# Mutational analysis of an antibody Fv against a DUF4258 domain-containing protein

A methionine in an N-terminal loop is the most distinctive feature of this site: a flexible, hydrophobic side chain that both antibody chains contact. It belongs to a DUF4258 domain-containing protein from Rhodanobacteraceae. Each effect reported below rests on how a structure prediction model scores the interface; structures and outcomes alike are computed, not measured.

Target sequence: MTNIVSLNTRMGLPRTLTADELVVLVRELMEQGGRMVAREHAYVRMEERDISMRQVRHVLLRGEVTRGPEWSEYQNWAFTMQADSAGQLISVGGAIDVDLMGQTVIVITVY

Starting Fv, heavy chain then light chain: VH: EVQLLESGPGLVKPSQTLSLTCTVSGGSISRLFYAWSWIRQHPGKGLEWIGYIYYDGSTYYNPSLKSRVAMSVDTSKNQFSLTLSSVTAADTAVYYCARISLLLRKMDIWGQGTLVTVSS VL: DIQMTQSPSSLSASVGDRVTIACRASQSIYFGLNWYQQKPGKAPKLLIYAAMNLQSGVPSRFSGSGSGTDFTLTISSVRPEDFATYFCQQIFSSSLTFGQGTKVDIK

Computed backbone of the complex, before any changes:
């Protein structure tokens, strides 16, 4: 389990983040490897829904933002992305956050 | 290759406003998740962070300077700027601009620095 | 503000010596520490980021270690071009701070 430190306790951030900017950020993070994490409840939810990490990656790389990004009460940018995968519409809830190594990461929060 | 260059007057009189501009070349100031910072170094001393700004105008300042400092960005000119009001001899320093990668948490590109002397 | 304290303030070394410089944060900054080299009349140059990662183009004789509050920069075998001043910097909090610097001189 990767430990996450809220972005709000760290170096200051831009005041705004648009959906288009979020897509660019997510793609950049996915290219670097090791920048996507899932909490235990997210893994359980994925298993219940028979959703693979490969499908989650597909949504993040090819999908569209359907909610947010918005500054959440957990002091991160929360969002939902969605894409078709093999005829199934898959939604991925996530957040932009920071791990204990100081790296910006995508946290998978819901299916 | 991204490069940064400071410009502005080298001599400023006490009580006036110091104004500096950093020109970014070889890359865009509007690139997502880069911040643009000013740092200064007093003669024979260490480095003091002044502030940083994002292309959308979001700014963060060193609390010790916050009441006198303002930063701005001009994306059409690919530049960002610093003003420091009510200067004294204590503001004499070499002023650097630098790029901060927010994703990697580093100041990876620095300008060459410009000396600003505050003297009557 | 998070204070960054370097030790020693200065040191003398001969070419080939192993040099270590310590940096201490007044509170945990996890791995949010960078190291810079500055030569007279020049801008600082990034050496190490996130406590231990070598910046591209920096010789492998430079290394960083530590986490939390205690950090070390090591030069395994000092070369003539390494005589300079070294700064640590925390980039963890919203207010960035540098150590006071360590000058490495020729013995």

Residues are numbered sequentially along each chain shown; H: and L: mark the binder's chains, and unprefixed residues in the text belong to the target. The methionine is M11. In the starting model, H:Y52, H:I100, H:L102, H:R105 and L:I91 pack on it. CDR-H2 follows the loop from G12 to T16, while H:F33 and H:L103 reach hydrophobic residues beyond it, including L25. The starting design is the first template, and each variant is compared with the template current at that point.

## 1. H:D56R with H:L103R

Predicted outcome for H:D56R with H:L103R: a loss of affinity. The template is retained. In CDR-H2, H:D56 hydrogen-bonds to the backbone of R15 and to T16; in CDR-H3, H:L103 packs on L25, L29 and T104. Neither arginine is placed confidently. A likely reason is that charged H:R103 suits the hydrophobic L25 and L29 poorly, though the pair does not separate the two effects.

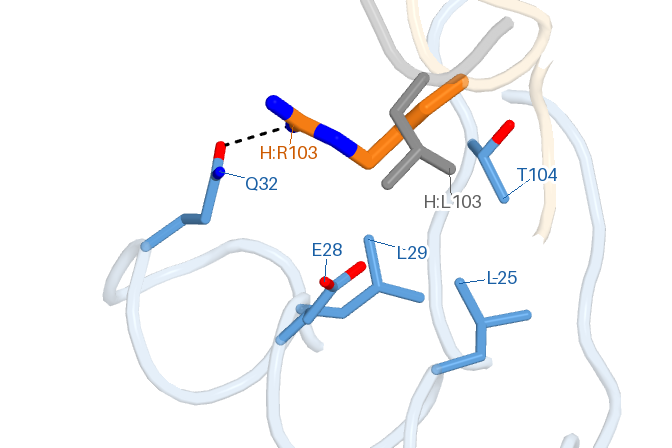
H:L103R near target residues L25, E28, L29, Q32 and T104, with the old side chain gray, the new one orange and the target blue. In every panel, a dashed line is a polar contact in that particular model; the description keeps to bonds found in a majority of the models.

## 2. H:F33W with H:L103Y

The interface with H:F33W and H:L103Y is predicted to be much more stable. Both mutations enter the template. In CDR-H1, H:F33 packs on P14, L17, L25 and W77, whereas H:W33 packs on L13, L25, I96 and T104. H:Y103 keeps the packing on L25 and L29, adds E28 and Q32, and hydrogen-bonds to E28. Tyrosine plausibly suits this mixed surface because it is both aromatic and polar. H:R31 also gains a salt bridge with E28. The two contributions remain unseparated.

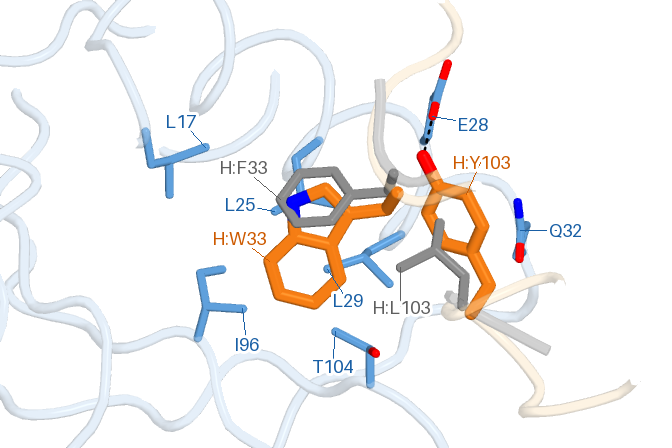
H:L103Y and H:F33W near target residues L17, L25, E28, L29, Q32, I96 and T104.

## 3. H:Y54L with L:S94T

If H:Y54L and L:S94T are engineered together into this binder, the target is expected to find it a looser partner. The template stands. H:Y54, in CDR-H2, packs on G12, L13 and P14 and hydrogen-bonds to the backbone of G12; H:L54 keeps only a slight contact with G12. In CDR-L3, L:T94 gains packing on M11. The pose shifts, and the H:R31 salt bridge with E28 disappears. Leucine's inability to replace tyrosine's side-chain hydrogen bond may contribute.

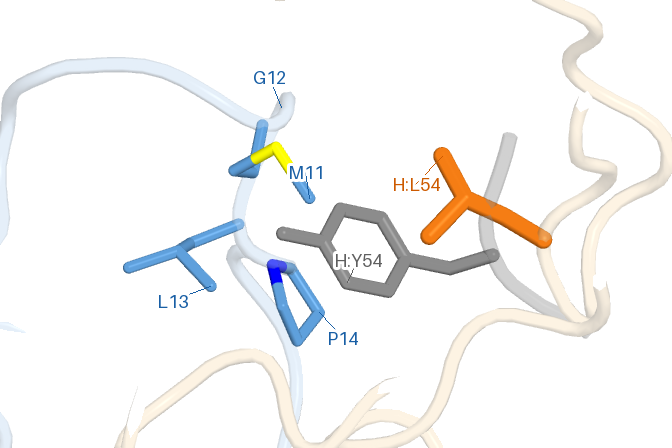
H:Y54L near target residues M11, G12, L13 and P14.

## 4. H:R31N

With H:R31N in place, the binder is predicted to bind the target much worse. The template keeps H:R31. This CDR-H1 arginine forms a salt bridge with E28, and the asparagine that replaces it has no reliable modelled position. As the only mutation here, it carries the whole predicted effect. The likely reason is charge: asparagine is polar but neutral, so it cannot restore the salt bridge.

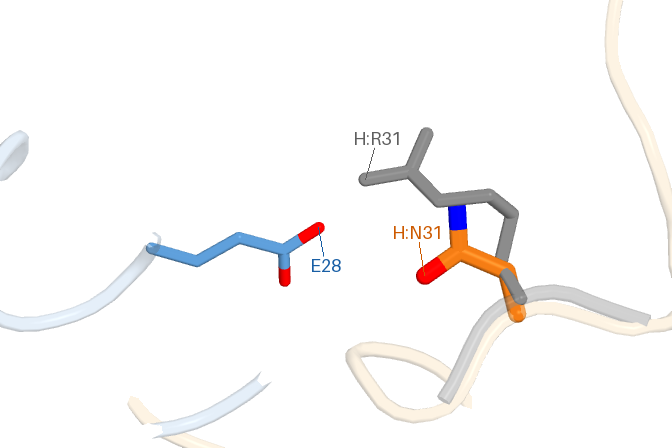
H:R31N near target residue E28, with the variant laid onto the earlier design's pose.

## 5. H:S58F with L:S93W

This variant, the template carrying H:S58F and L:S93W, is predicted to underperform the template by a wide margin. Neither mutation is kept. H:S58, in CDR-H2, packs on P14 and R15 and hydrogen-bonds to the backbone of R15. L:S93, in CDR-L3, lies only lightly against T9, R10 and M11. Both aromatic replacements lack a trustworthy placement. Phenylalanine has no polar side-chain group to replace serine's hydrogen bond, which may explain part of the loss; the tryptophan's share is unknown.

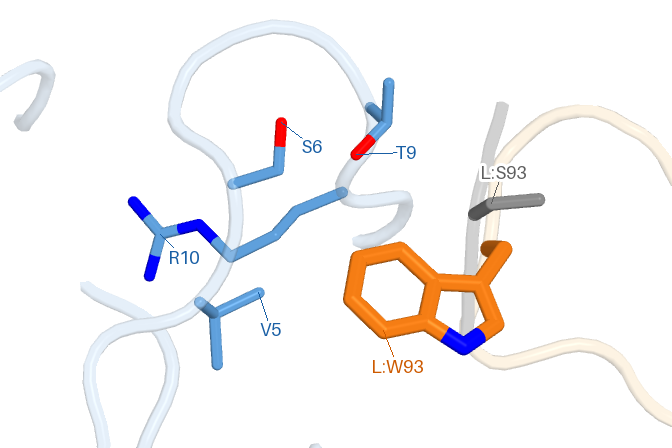
L:S93W near target residues V5, S6, T9 and R10.

## 6. L:Y30I with L:F92S

For this binder, L:Y30I and L:F92S together are predicted to hinder binding strongly. The template is unchanged. L:Y30, in CDR-L1, packs on V5 and L100, and L:F92, in CDR-L3, packs on R10. The model positions neither new side chain with confidence. Serine is small and polar, so it probably offers little in place of phenylalanine's packing; how much the isoleucine matters is left open.

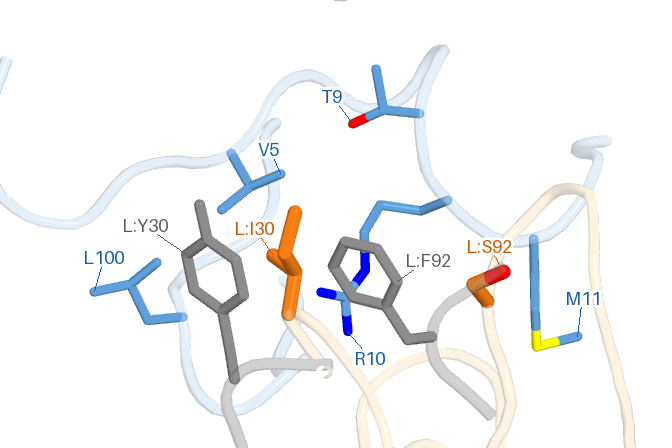
L:Y30I and L:F92S near target residues V5, T9, R10, M11 and L100, with the variant laid onto the earlier design's pose.

## 7. L:I91K with L:S93E

Predicted outcome for L:I91K with L:S93E: a large loss of affinity. The template carries forward as before. L:I91, in CDR-L3, packs on M11, while L:K91 only grazes M101 and G102. L:E93 touches R10 and M11 as lightly as the serine touches its neighbours. Elsewhere, H:Y52 loses its contacts with M11 and G12. A charged lysine is plausibly a poor substitute for isoleucine against hydrophobic M11, but the pair hides each mutation's share.

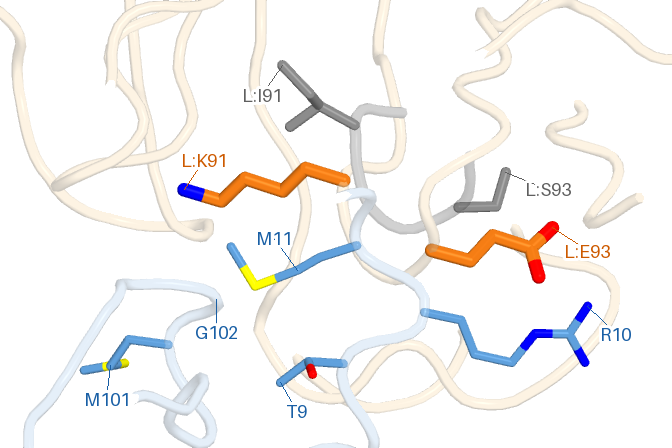
L:I91K and L:S93E near target residues T9, R10, M11, M101 and G102.

## 8. H:L32M with H:Y54L

The interface with H:L32M and H:Y54L is predicted to be less stable. The template is kept. In CDR-H1, H:L32 packs on E21, whereas H:M32 packs on P14 and L17. H:L54 again loses tyrosine's hydrogen bond to the G12 backbone and nearly all its packing. The pose shifts, taking H:W33 away from I96 and T104. The missing polar group at H:54 is a plausible contributor, as in variant 3, but both variants carry a second mutation.

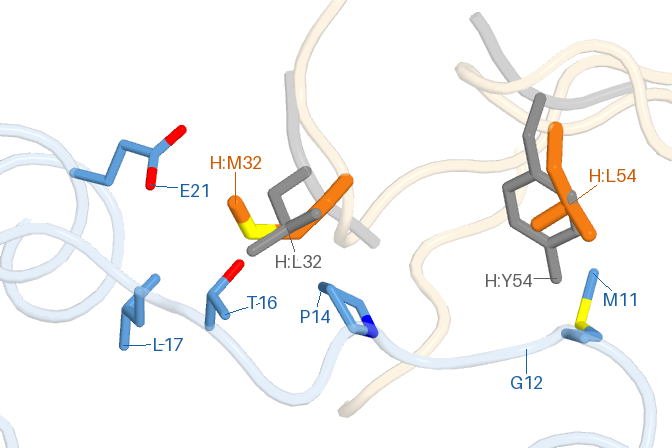
H:L32M and H:Y54L near target residues M11, G12, P14, T16, L17 and E21, with the old binder laid onto the new pose.

## 9. H:D56E

If H:D56E is engineered into this binder, the target is predicted to find it a tighter partner. The mutation joins the template. In the current template H:D56 makes only slight contact with P14, R15 and T16. H:E56 packs on P14 and hydrogen-bonds to the backbone of R15. Glutamate keeps the negative charge on a longer side chain, which probably helps it reach the loop. H:W33 also gains a hydrogen bond to T104.

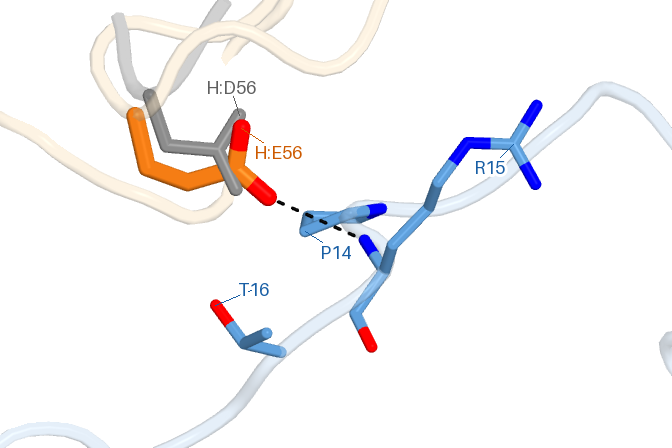
H:D56E near target residues P14, R15 and T16.

## 10. H:Y55L with H:Y103F

With H:Y55L and H:Y103F in place, the binder is predicted to bind the target about the same. The template therefore keeps both tyrosines. H:Y55, in CDR-H2, hydrogen-bonds to E21, and H:L55 has no lasting contact. H:Y103 packs on L25, E28 and L29 and hydrogen-bonds to E28; H:F103 instead packs on L13, P14, L25, W77 and I96 in a shifted pose. Added hydrophobic packing may offset the lost polar contacts.

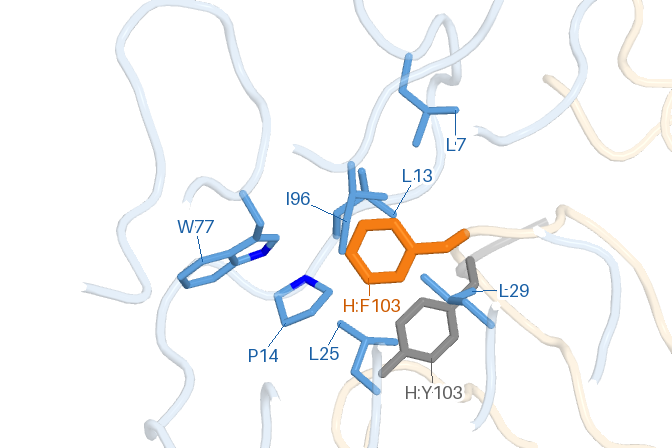
H:Y103F near target residues L7, L13, P14, L25, L29, W77 and I96, with the old binder laid onto the new pose.

## 11. H:L104Q with L:F92L

This variant, the template carrying H:L104Q and L:F92L, is predicted to outperform the template. Both mutations are carried forward. In CDR-H3, H:L104 packs on Q103, while H:Q104 only skims R35, G102 and Q103. L:F92 packs on R10; L:L92 instead shares a backbone-backbone hydrogen bond with M11. L:Y30 gains a hydrogen bond to the S6 backbone, and L:S94 gains one to T9. These added light-chain polar contacts may underlie the gain, but neither mutation can be credited alone.

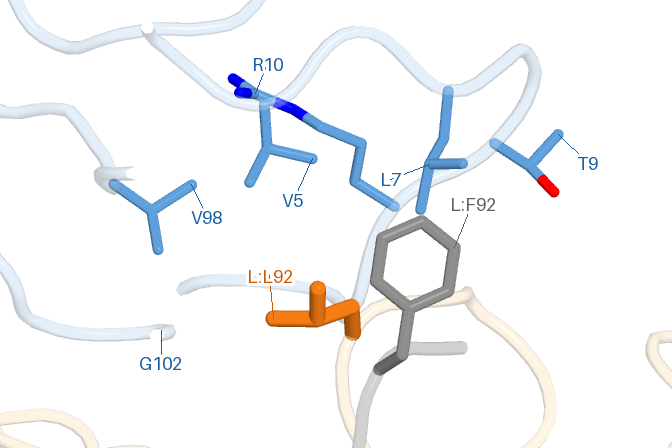
L:F92L near target residues V5, L7, T9, R10, V98 and G102.

## 12. H:I100W with L:Y30N

For this binder, H:I100W and L:Y30N together are predicted to hinder binding severely. The template keeps H:I100 and L:Y30. H:I100, in CDR-H3, packs on M11, but H:W100 finds no stable contact. L:Y30 packs on V5, L7 and L100 and hydrogen-bonds to the S6 backbone; L:N30 retains only L100. Asparagine's smaller, non-aromatic side chain plausibly accounts for the lost packing, though the tryptophan may matter as much.

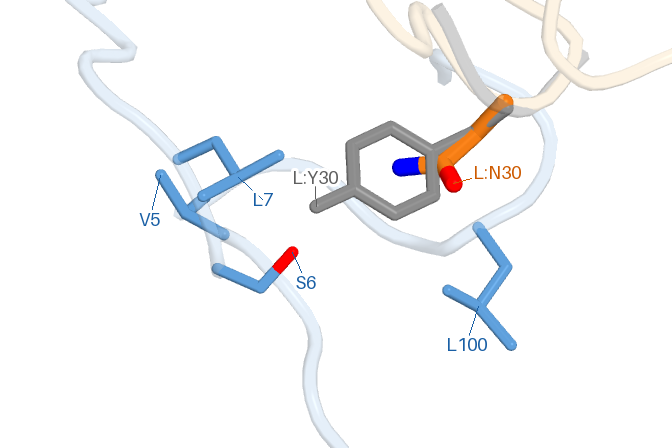
L:Y30N near target residues V5, S6, L7 and L100.

## 13. H:Y52F with H:R105L

Predicted outcome for H:Y52F with H:R105L: a loss of affinity. The template is not altered. H:F52, in CDR-H2, still packs on M11 but loses tyrosine's hydrogen bond to the G12 backbone. In CDR-H3, H:R105 packs on V98 and G102 and hydrogen-bonds to T104; H:L105 packs on M11 and G102 without that bond. Both replacements lack the polar group they would need, a likely shared reason.

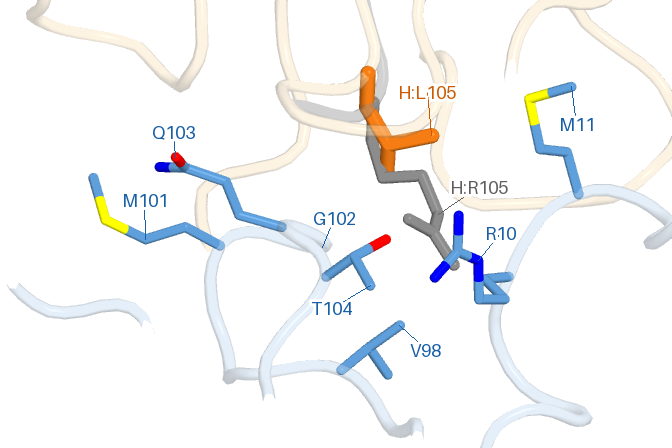
H:R105L near target residues R10, M11, V98, M101, G102, Q103 and T104.

## 14. H:L102P

The interface with H:L102P is predicted to be much less stable. The template retains H:L102. This CDR-H3 leucine packs on M11, and its backbone hydrogen-bonds to T104. Proline keeps the M11 contact but not the backbone bond, and H:W33 moves off L13, P14 and I96. Proline's rigid ring probably disturbs the loop's backbone.

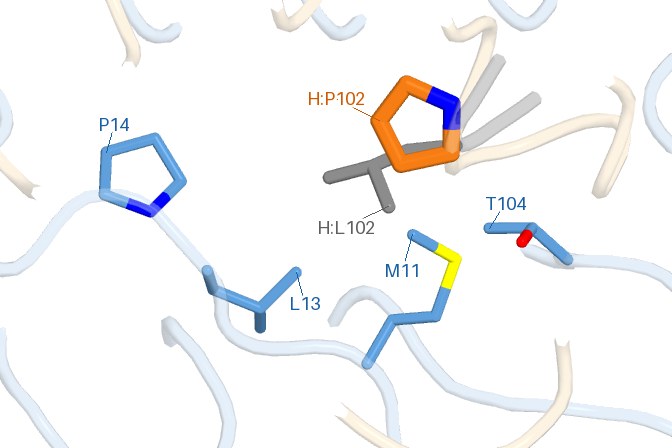
H:L102P near target residues M11, L13, P14 and T104.

## 15. H:L32V

If H:L32V is engineered into this binder, the target is predicted to find it a nearly unchanged partner. The template keeps leucine. H:L32 packs on P14 and E21; H:V32 holds both and adds L17. Valine is smaller but still hydrophobic, which may be why so little changes.

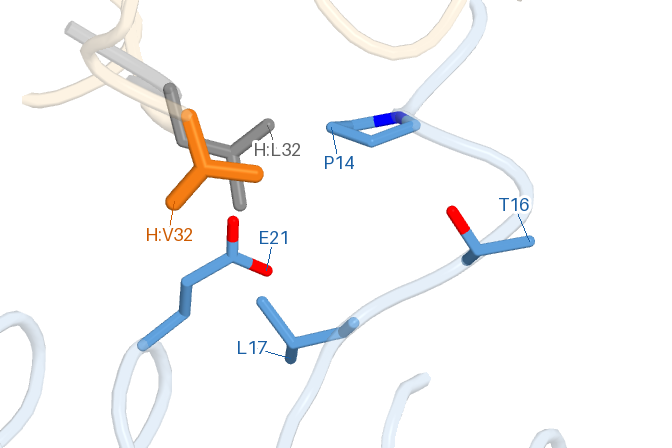
H:L32V near target residues P14, T16, L17 and E21.

## The resulting design

The best design overall is the template established by variant 11. It differs from the starting Fv by H:F33W, H:L103Y, H:D56E, H:L104Q and L:F92L, and its predicted binding is far better than the starting design's.

Final Fv, heavy chain then light chain: VH: EVQLLESGPGLVKPSQTLSLTCTVSGGSISRLWYAWSWIRQHPGKGLEWIGYIYYEGSTYYNPSLKSRVAMSVDTSKNQFSLTLSSVTAADTAVYYCARISLYQRKMDIWGQGTLVTVSS VL: DIQMTQSPSSLSASVGDRVTIACRASQSIYFGLNWYQQKPGKAPKLLIYAAMNLQSGVPSRFSGSGSGTDFTLTISSVRPEDFATYFCQQILSSSLTFGQGTKVDIK

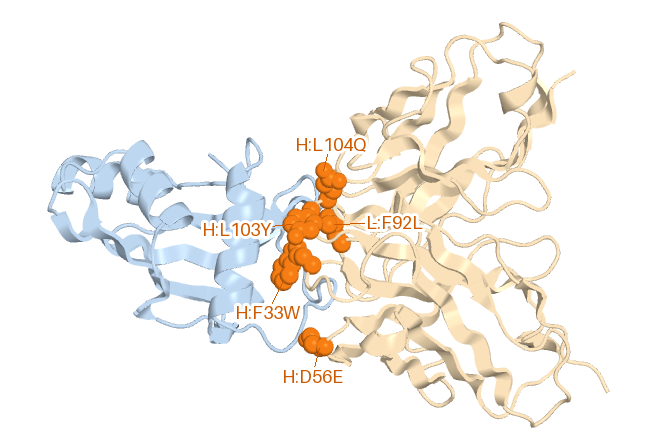
The whole final complex, with the target pale blue, the binder pale orange and the side chains that differ from the start shown as orange spheres.

## What this target wants from a binder

The predictions favor a CDR-H2 that follows the G12–R15 loop with polar side chains. Glutamate at H:56 has the clearest support, since it is tested alone. Tyrosines at H:52 and H:54 and serine at H:58 are also favored, although their replacements are tested only in pairs. Around M11, the predictions favor hydrophobic residues of moderate size at H:100 and L:91; tryptophan and lysine there accompany large losses, again in pairs. Proline at H:102 is best avoided.

Toward the helix bearing L25 and E28, an aromatic residue at H:103 is favored over arginine, and tryptophan at H:33 arrives with the largest gain, shared with H:L103Y. Arginine at H:31 should stay: asparagine alone is costly, although the final model no longer lists the E28 salt bridge among its contacts. H:32 tolerates leucine or valine. On the light chain, tyrosine at L:30 and leucine at L:92 look favorable, with their individual shares unresolved.